The target, a Pseudomonas short-chain dehydrogenase/reductase family oxidoreductase: MNFNEETVLITGGASGMGASHVRAFHALGANVVIADIASGLGQELSEELGDRALYVHLDVADEGSWRSAVAATNVTFGATSVLINNAGIIGIEALDADDSGLFRKMLDINLTGSYLGIAAVIGDMRKRGGGAIVNIASTAAVRGYPLASAYCASKWGVLGLTKAAALELAHDNIRVNAVLPGPVQTPMTAPHDLSAVLSVQPIARAAQPEEISRMVTFLAHRDSGYITGAEFLVDGGSTLGSIPKNWRELHK

The starting binder, a 124-residue nanobody, numbered sequentially rather than by an antibody scheme: QVQLVESGGGLVQAGGSLKVSCAASGRTVSLMQMAWFRQAPGKEREFVSGINFQGGTTYADSVKGRFTISRDNTKNTVSLQMDSLKPEDTAVYYCAARRYYSESPSEPEEYDYWGQGTQVTVSS

Structure prediction before any mutation:
């Protein structure tokens, strides 16, 4: 599998899972565009990777910012052939906290930002004869979490957007799919905090970012040409159902 | 309304240690992404360290191994233990907070709430 001569734009690409996606596509021969609001981290990653990496500033909720980012991509590498909608935020808020601003912001970044990305690249994808779009959703797109109503709403919306875009763009040879990660280990996550939350998950650990990136590169690759409008859980089995904590003891 | 008040700054000799603290009100520190920034005279405000609501910590390269961020949910505070201090660490230290997590903790423009700062001076 290689992405030679592909131009891959990754939103939120300067850190966390996004940086892992950037490194994975770069290692597979792609031109990578690190699209992020974090100019310091983004520029550092671009310099580390060298040729075939470009940092661009991107606020995913700003249509003008998208136009500038796509224009810079076109000048440097040509048309975007793969879009990874990875940028997102998470907030925790009770329903009665009277903070609709946080709710709106999460919808704007996680959902509107993904829509704007699709809208910004599909013209060039049509002209080049196709492309691939991967939306990073969450297990919160298929199950509820208390105190996370805005996050769940935004991620459920991303699945709807994925299906609508996949149907609309199939004739253009543009595929649109979603990846739904469970908990992911990043440098900002303390190991013991994750172990307490993960004790009831079938694969009882957080994913490494690279485990998510493997699914992302698989879906983006031309060999996945029959896959569109689909949802891919990479969650250690966390959404399958409820398991009693002592279920193994029932066999004794 | 979230309010942040820093304390614990002062004068310390190079090689010494100092602890600065940030008391939060209006929201529990465990429900916010908290960060320390610093600003030396004539320079831009720069990221020092952050702690997210899940307890994950991040450090600027210049302080990694010397500074430790921690939080105390009982007192609703976030602290920065600064060891092996250098004259280059001299700055006003600011506590900052936002009510959401993003993977980019280092951008001052993404923080909604700021303290007034506490002066740390490291003499040679």
């Amino acid at each position: 599998m290689n992405f030679n001569e592909e131009t891959v734009l990754i939103t939120g690409g300067a850190s966390g899972m996004g940086a892992s996606h950037v490194r994975a596509f770069h290692a597979l021969g792609a031109n990578v565009v690190i699209a992020d609001i974090a100019s310091g981290l983004g520029q550092e990653l671009s310099e580390e990777l060298g040729d075939r990496a470009l940092y661009v500033h991107l606020d995913v909720a700003d249509e003008g910012s998208w136009r500038s980012a796509v224009a810079a991509t076109n000048v440097t590498f040509g048309a975007t052939s793969v879009l990874i909608n990875n940028a997102g935020i998470i907030g925790i808020e009770a329903l009665d906290a009277d903070d609709s601003g946080l709710f709106r912001k999460m919808l704007d970044i996680n959902l509107t930002g993904s829509y704007l990305g699709i809208a910004a690249v599909i013209g060039d994808m049509r002209k080049r004869g196709g492309g691939a779009i991967v939306n990073i959703a969450s297990t919160a797109a298929v199950r509820g979490y208390p105190l996370a109503s805005a996050y769940c709403a935004s991620k459920w919306g991303v699945l709807g957007l994925t299906k609508a875009a996949a149907l609309e763009l199939a004739h253009d040879n543009i595929r649109v799919n979603a990846v739904l990660p469970g908990p992911v280990q990043t440098p900002m996550t303390a190991p013991h905090d994750l172990s307490a939350v993960l004790s009831v998950q079938p694969i009882a650990r957080a994913a490494q970012p690279e485990e998510i990136s493997r699914m992302v590169t698989f879906l983006a690759h031309r060999d996945s040409g029959y896959i569109t409008g689909a949802e891919f859980l990479v969650d250690g089995g966390s959404t399958l159902g409820s398991i009693p904590k002592n279920w193994r003891e029932l066999h004794k | 309304q979230v309010q942040l008040v820093e304390s614990g700054g002062g004068l310390v000799q190079a090689g010494g240690s100092l602890k600065v603290s940030c008391a939060a009100s209006g929201r529990t520190v465990s429900l916010m992404q908290m960060a320390w920034f610093r600003q030396a005279p004539g320079k831009e405000r720069e990221f020092v360290s952050g702690i997210n609501f899940q307890g994950g910590t991040t450090y600027a390269d210049s302080v990694k191994g010397r500074f430790t961020i921690s939080r105390d949910n009982t007192k609703n505070t976030v602290s920065l233990q600064m060891d092996s201090l250098k004259p280059e660490d001299t700055a006003v230290y600011y506590c900052a907070a936002r009510r959401y997590y993003s993977e980019s903790p280092s951008e001052p423009e993404e923080y909604d709430y700021w303290g007034q700062g506490t002066q740390v001076t490291v003499s040679s």

The site combined hydrophobic loop residues of the target (Ile37, Ile89, Ile90, Ile92 and Met188) with acidic ones (Glu93, Asp99 and Asp193), and all three CDRs of the binder reached it. Every structure and binding outcome here was computed, and none was tested experimentally.

Once R99F/S104R was introduced, the predicted interaction weakened sharply relative to the starting baseline. Binder Arg99 in CDR3 had formed a salt bridge with target Asp99 and rested against Leu102, while binder Ser104 had hydrogen-bonded to target Asp36. Phenylalanine could not supply that charge, and arginine was much bulkier than serine, but the candidate could not be placed reliably, so these explanations remained guesses.

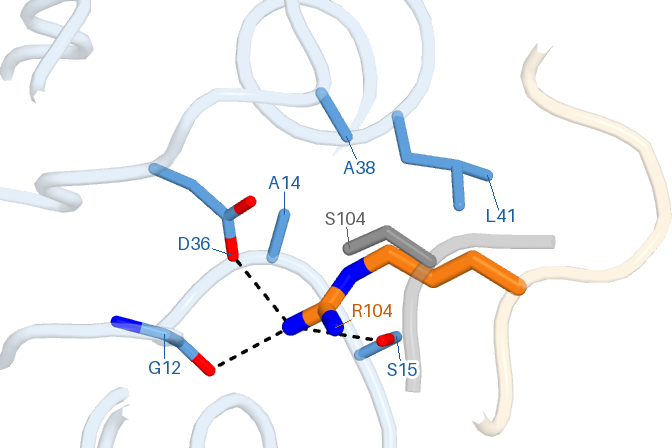
S104R near target Ser15, Asp36 and Ala38, with the old side chain gray, the new one orange and target residues blue. Throughout, dashed lines are the polar contacts of just the one model drawn; only those that persist from model to model count as bonds in the text.

When the binder acquired N52S/Y100F, the complex was predicted to be more stable, and this became the baseline. In CDR2, Ser52 kept asparagine's hydrogen bond to the target Met188 backbone with less packing. In CDR3, Phe100 still lay against target Ile89 and Lys105. Shedding a hydroxyl may have suited that largely nonpolar surface, though the contacts did not clearly explain the gain.

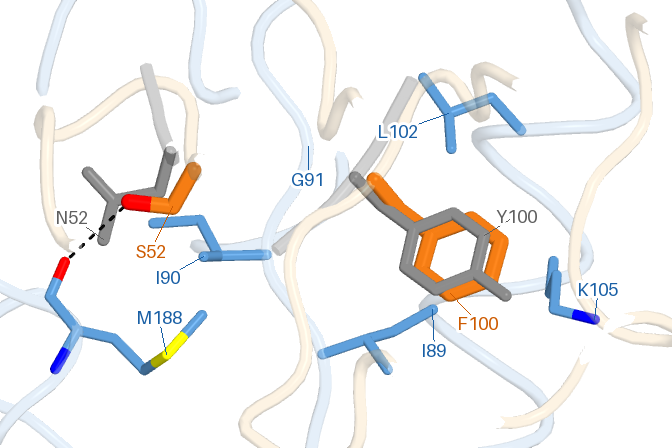
N52S/Y100F with target Ile89, Leu102, Lys105 and Met188.

The Q54F/E107V candidate outperformed the baseline in predicted binding and was carried forward. Binder position 54 traded a backbone hydrogen bond with target Ala190 for packing against Ile90, and binder Val107 reached target Ile37 as well as Ala38. Covering these hydrophobic residues plausibly outweighed two losses elsewhere: binder Leu31 left target Ile92, and binder Glu103 lost its backbone hydrogen bond to target Ser15.

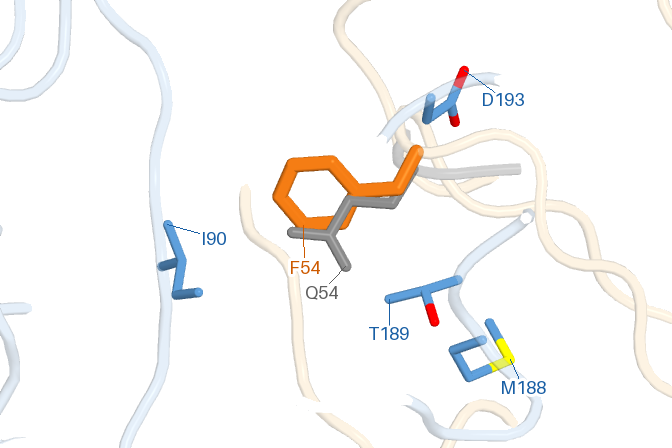
Q54F with target Ile90, Met188, Thr189 and Asp193.

I judged F53T/R99Y a heavy loser for predicted binding. Binder Phe53 had covered target Ile92, and Arg99 in this baseline paired with both target Glu93 and Asp99. No dependable binding geometry emerged, but shrinking a hydrophobic side chain and removing a complementary charge were both plausible costs.

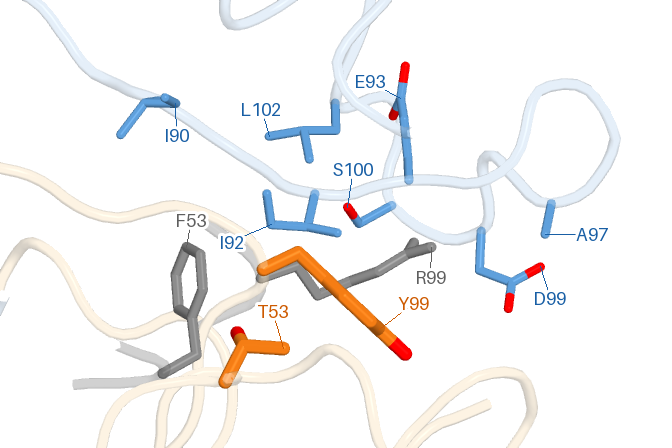
F53T/R99Y with target Ile92, Glu93, Asp99 and Leu102.

For F54Y/G56I, computed binding showed a large loss relative to the baseline. Binder Tyr54 found no lasting partner in place of target Ile90. Binder Ile56 touched target Ala190 but gave up glycine's backbone hydrogen bond with Met188. Hydrogen bonds from binder Ser52 to target Met188 and binder Gly55 to target Asp193 also vanished, suggesting that CDR2 had been unseated.

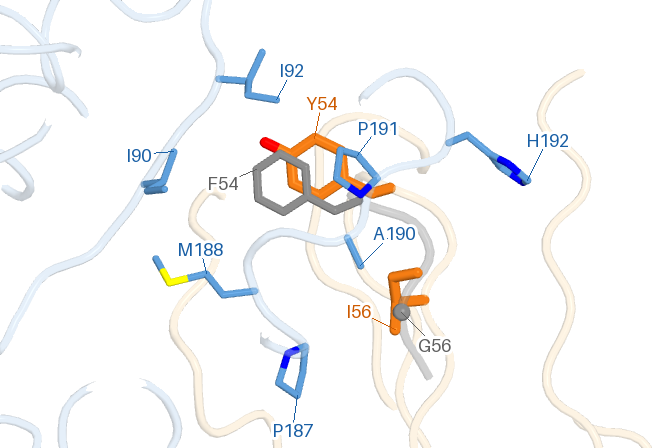
F54Y/G56I with target Ile90, Met188 and Ala190.

G55H/R99Y made the modelled binder hold the target far less well. Binder His55 only grazed target Ala190 and Asp193, without glycine's backbone hydrogen bond. Binder Tyr99 lay against target Asp99 and Leu102 but formed no salt bridges, so aromatic packing appeared a poor substitute for charge.

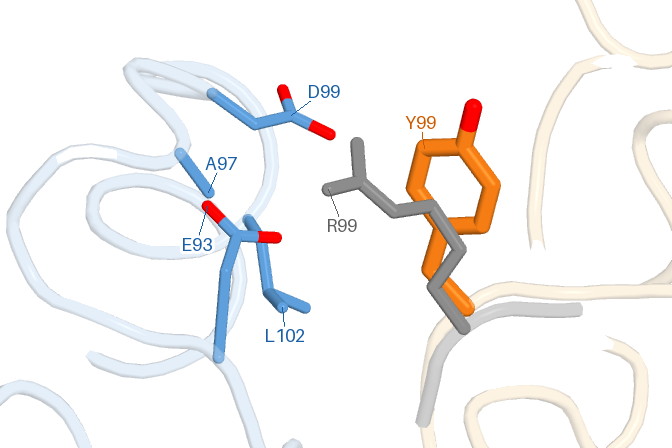
R99Y with target Glu93, Asp99 and Leu102.

With G56N/P105M in place, the predicted interaction weakened. Binder Asn56 met target Thr189 instead of bonding to the Met188 backbone, and binder Met105 lost proline's contact with that same methionine. Binder Phe54 and Gly55 also let go of target Ile90 and Asp193, as though even a polar side chain at 56 disturbed the loop.

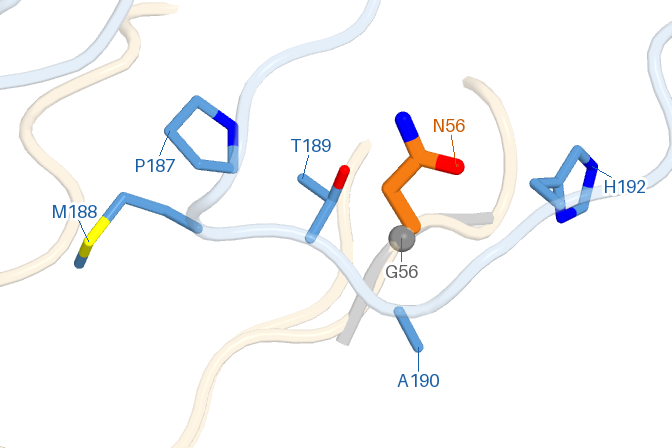
G56N with target Met188, Thr189 and Ala190.

Given G55L/R99W, the complex was expected to be much less stable. The candidate had no trustworthy docked arrangement from which to read contacts. By inference, tryptophan forfeited binder Arg99's salt bridges, while leucine may have disrupted the bond from binder Gly55 to target Asp193.

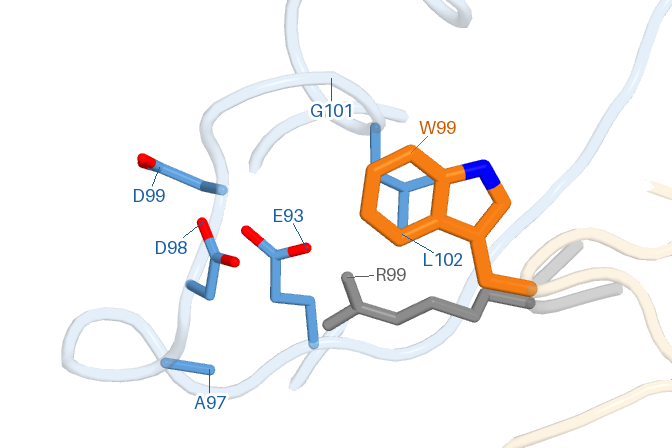
R99W with target Glu93, Asp99 and Leu102.

The S52G/F54Y candidate underperformed the baseline in predicted binding. Binder Gly52, lacking serine's hydroxyl, lost the hydrogen bond to target Met188 and merely brushed it. Binder Tyr54 contacted target Asp193 instead of Ile90, perhaps because its more polar ring suited the isoleucine less well.

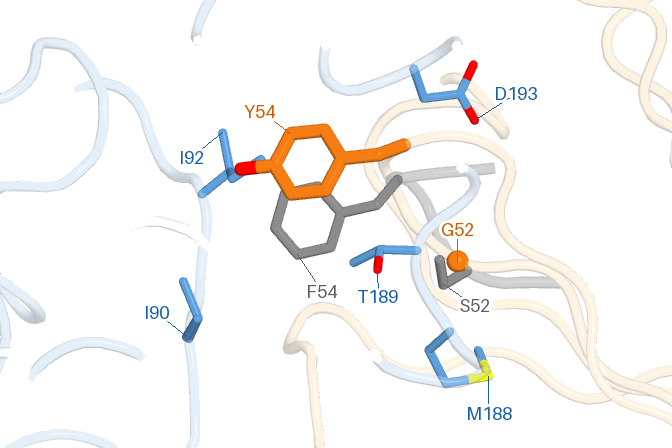
S52G/F54Y with target Ile90, Met188 and Asp193.

I counted G55L/G56L a loser for modelled binding. Binder Leu55 made no stable contact, while Leu56 spread over target Met188, Thr189 and Ala190, and both glycine backbone hydrogen bonds disappeared. Binder Leu31 and Glu103 regained their earlier contacts, but Arg27 lost its salt bridge to target Glu93, and binder Ser52 and Phe54 lost their holds on target Met188 and Ile90. Added hydrophobic bulk apparently could not replace a close backbone fit.

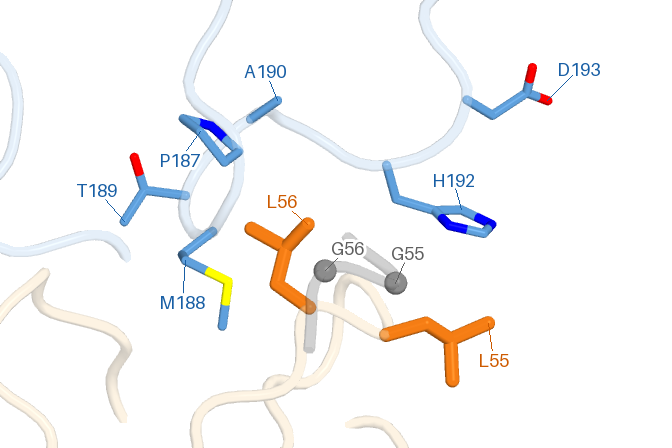
G55L/G56L with target Met188, Thr189, Ala190 and Asp193.

Binding was computed for F54Y/R99S, and the result was a loss against the baseline. Binder Tyr54 again left target Ile90, this time for Thr189, and binder Gly55 lost its bond to target Asp193. Binder Ser99, short and uncharged, only skimmed the patch where arginine had made salt bridges.

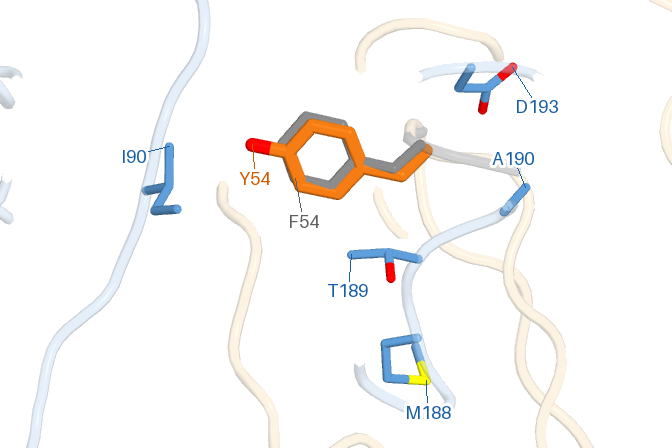
F54Y with target Ile90, Thr189 and Asp193.

F100Y/E110G made the design a worse predicted binder. Its Tyr100 touched target Ile89, Leu102 and Lys105, just as the baseline's phenylalanine did. The visible change was at target Ile37, which lost contact with binder positions 110 and 107. Uncovering it may have contributed, as may glycine's flexibility or the restored hydroxyl.

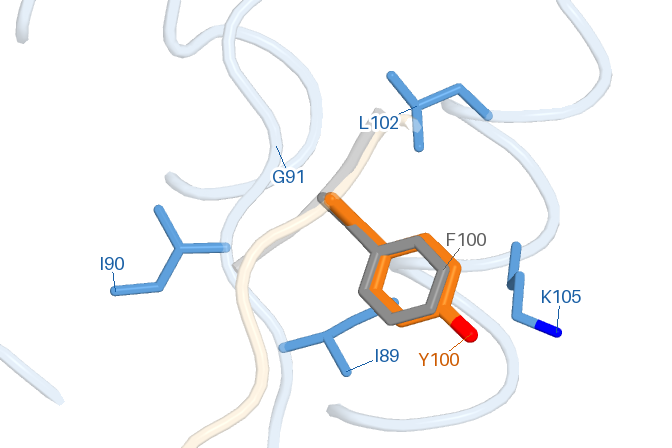
F100Y with target Ile89, Leu102 and Lys105.

Once F53M/T58G was introduced in CDR2, the predicted interaction strengthened, giving a new baseline. Binder Met53 kept the contact with target Ile92, and binder position 58 remained marginal to the interface. Elsewhere, binder Leu31 returned to target Ile92 and binder Phe54 gained a backbone hydrogen bond with target Ala190. A more pliable loop may have settled better, despite an unfavorable approach of binder framework Asp61 to the similarly charged target Glu44.

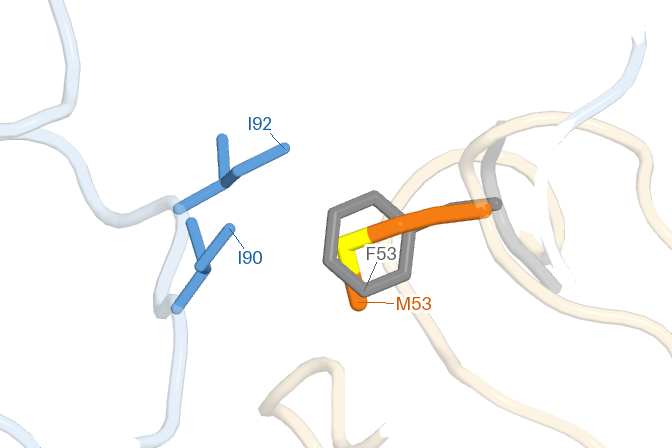
F53M with target Ile90 and Ile92.

When the binder acquired S52N/F100Y, restoring two starting residues, the modelled complex became much less stable. Both positions kept their contacts, but binder Phe54 lost its packing against target Ile90 and Thr189 and its bond to Ala190. The damage therefore seemed indirect, possibly from the larger Asn52 shifting CDR2.

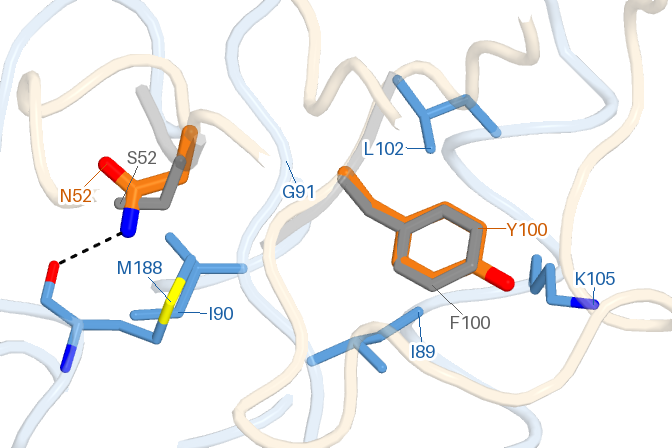
S52N/F100Y with target Ile89, Leu102, Lys105 and Met188.

The E103I/P105L candidate fell far short of the baseline in predicted binding. In CDR3, Ile103 retained most of glutamate's packing but lost its hydrogen bonds to target Thr186 and the Met188 backbone. Binder Leu105 still touched target Met188, while binder Phe54 and Tyr101 slipped off target Thr189. Losing polar anchors and proline's rigidity could both have mattered.

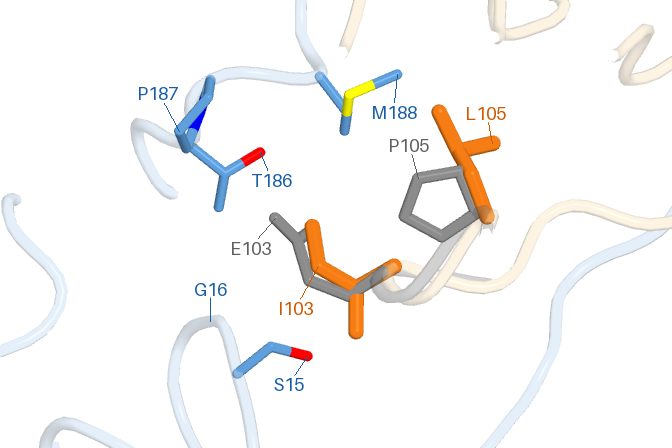
E103I/P105L with target Ser15, Thr186 and Met188.

The best design carried N52S/F53M/Q54F/T58G/Y100F/E107V and was predicted to bind far better than the start, with a confidently modelled interface: QVQLVESGGGLVQAGGSLKVSCAASGRTVSLMQMAWFRQAPGKEREFVSGISMFGGTGYADSVKGRFTISRDNTKNTVSLQMDSLKPEDTAVYYCAARRFYSESPSVPEEYDYWGQGTQVTVSS

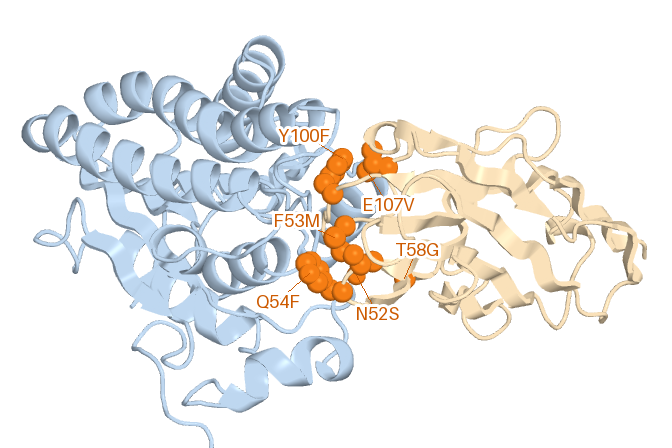
The whole final complex, with the target pale blue, the binder pale orange and side chains that differ from the start as orange spheres.

Because edits came in pairs, preferences at single positions remained inferences. The predictions favored nonpolar binder side chains over the target's isoleucines: Met53 on Ile92, Phe54 on Ile90, Phe100 on Ile89 and Val107 on Ile37. They favored a positive Arg99 facing target Asp99, and small CDR2 residues (Ser52, Gly55 and Gly56) hydrogen-bonding to target Met188 and Asp193. In CDR3, they favored keeping polar Glu103 and rigid Pro105 beside target Met188, and Glu110 against target Ile37. Binder Arg27, Leu31 and Tyr101 also supported the interface but were never varied.

The predictions disfavored candidates that removed the charge at binder position 99, added side chains at 55 or 56, put tyrosine at 54 or 100, or made 103 hydrophobic. Extra hydrophobic contact appeared useful only while the central salt bridge and the close fit of CDR2 survived.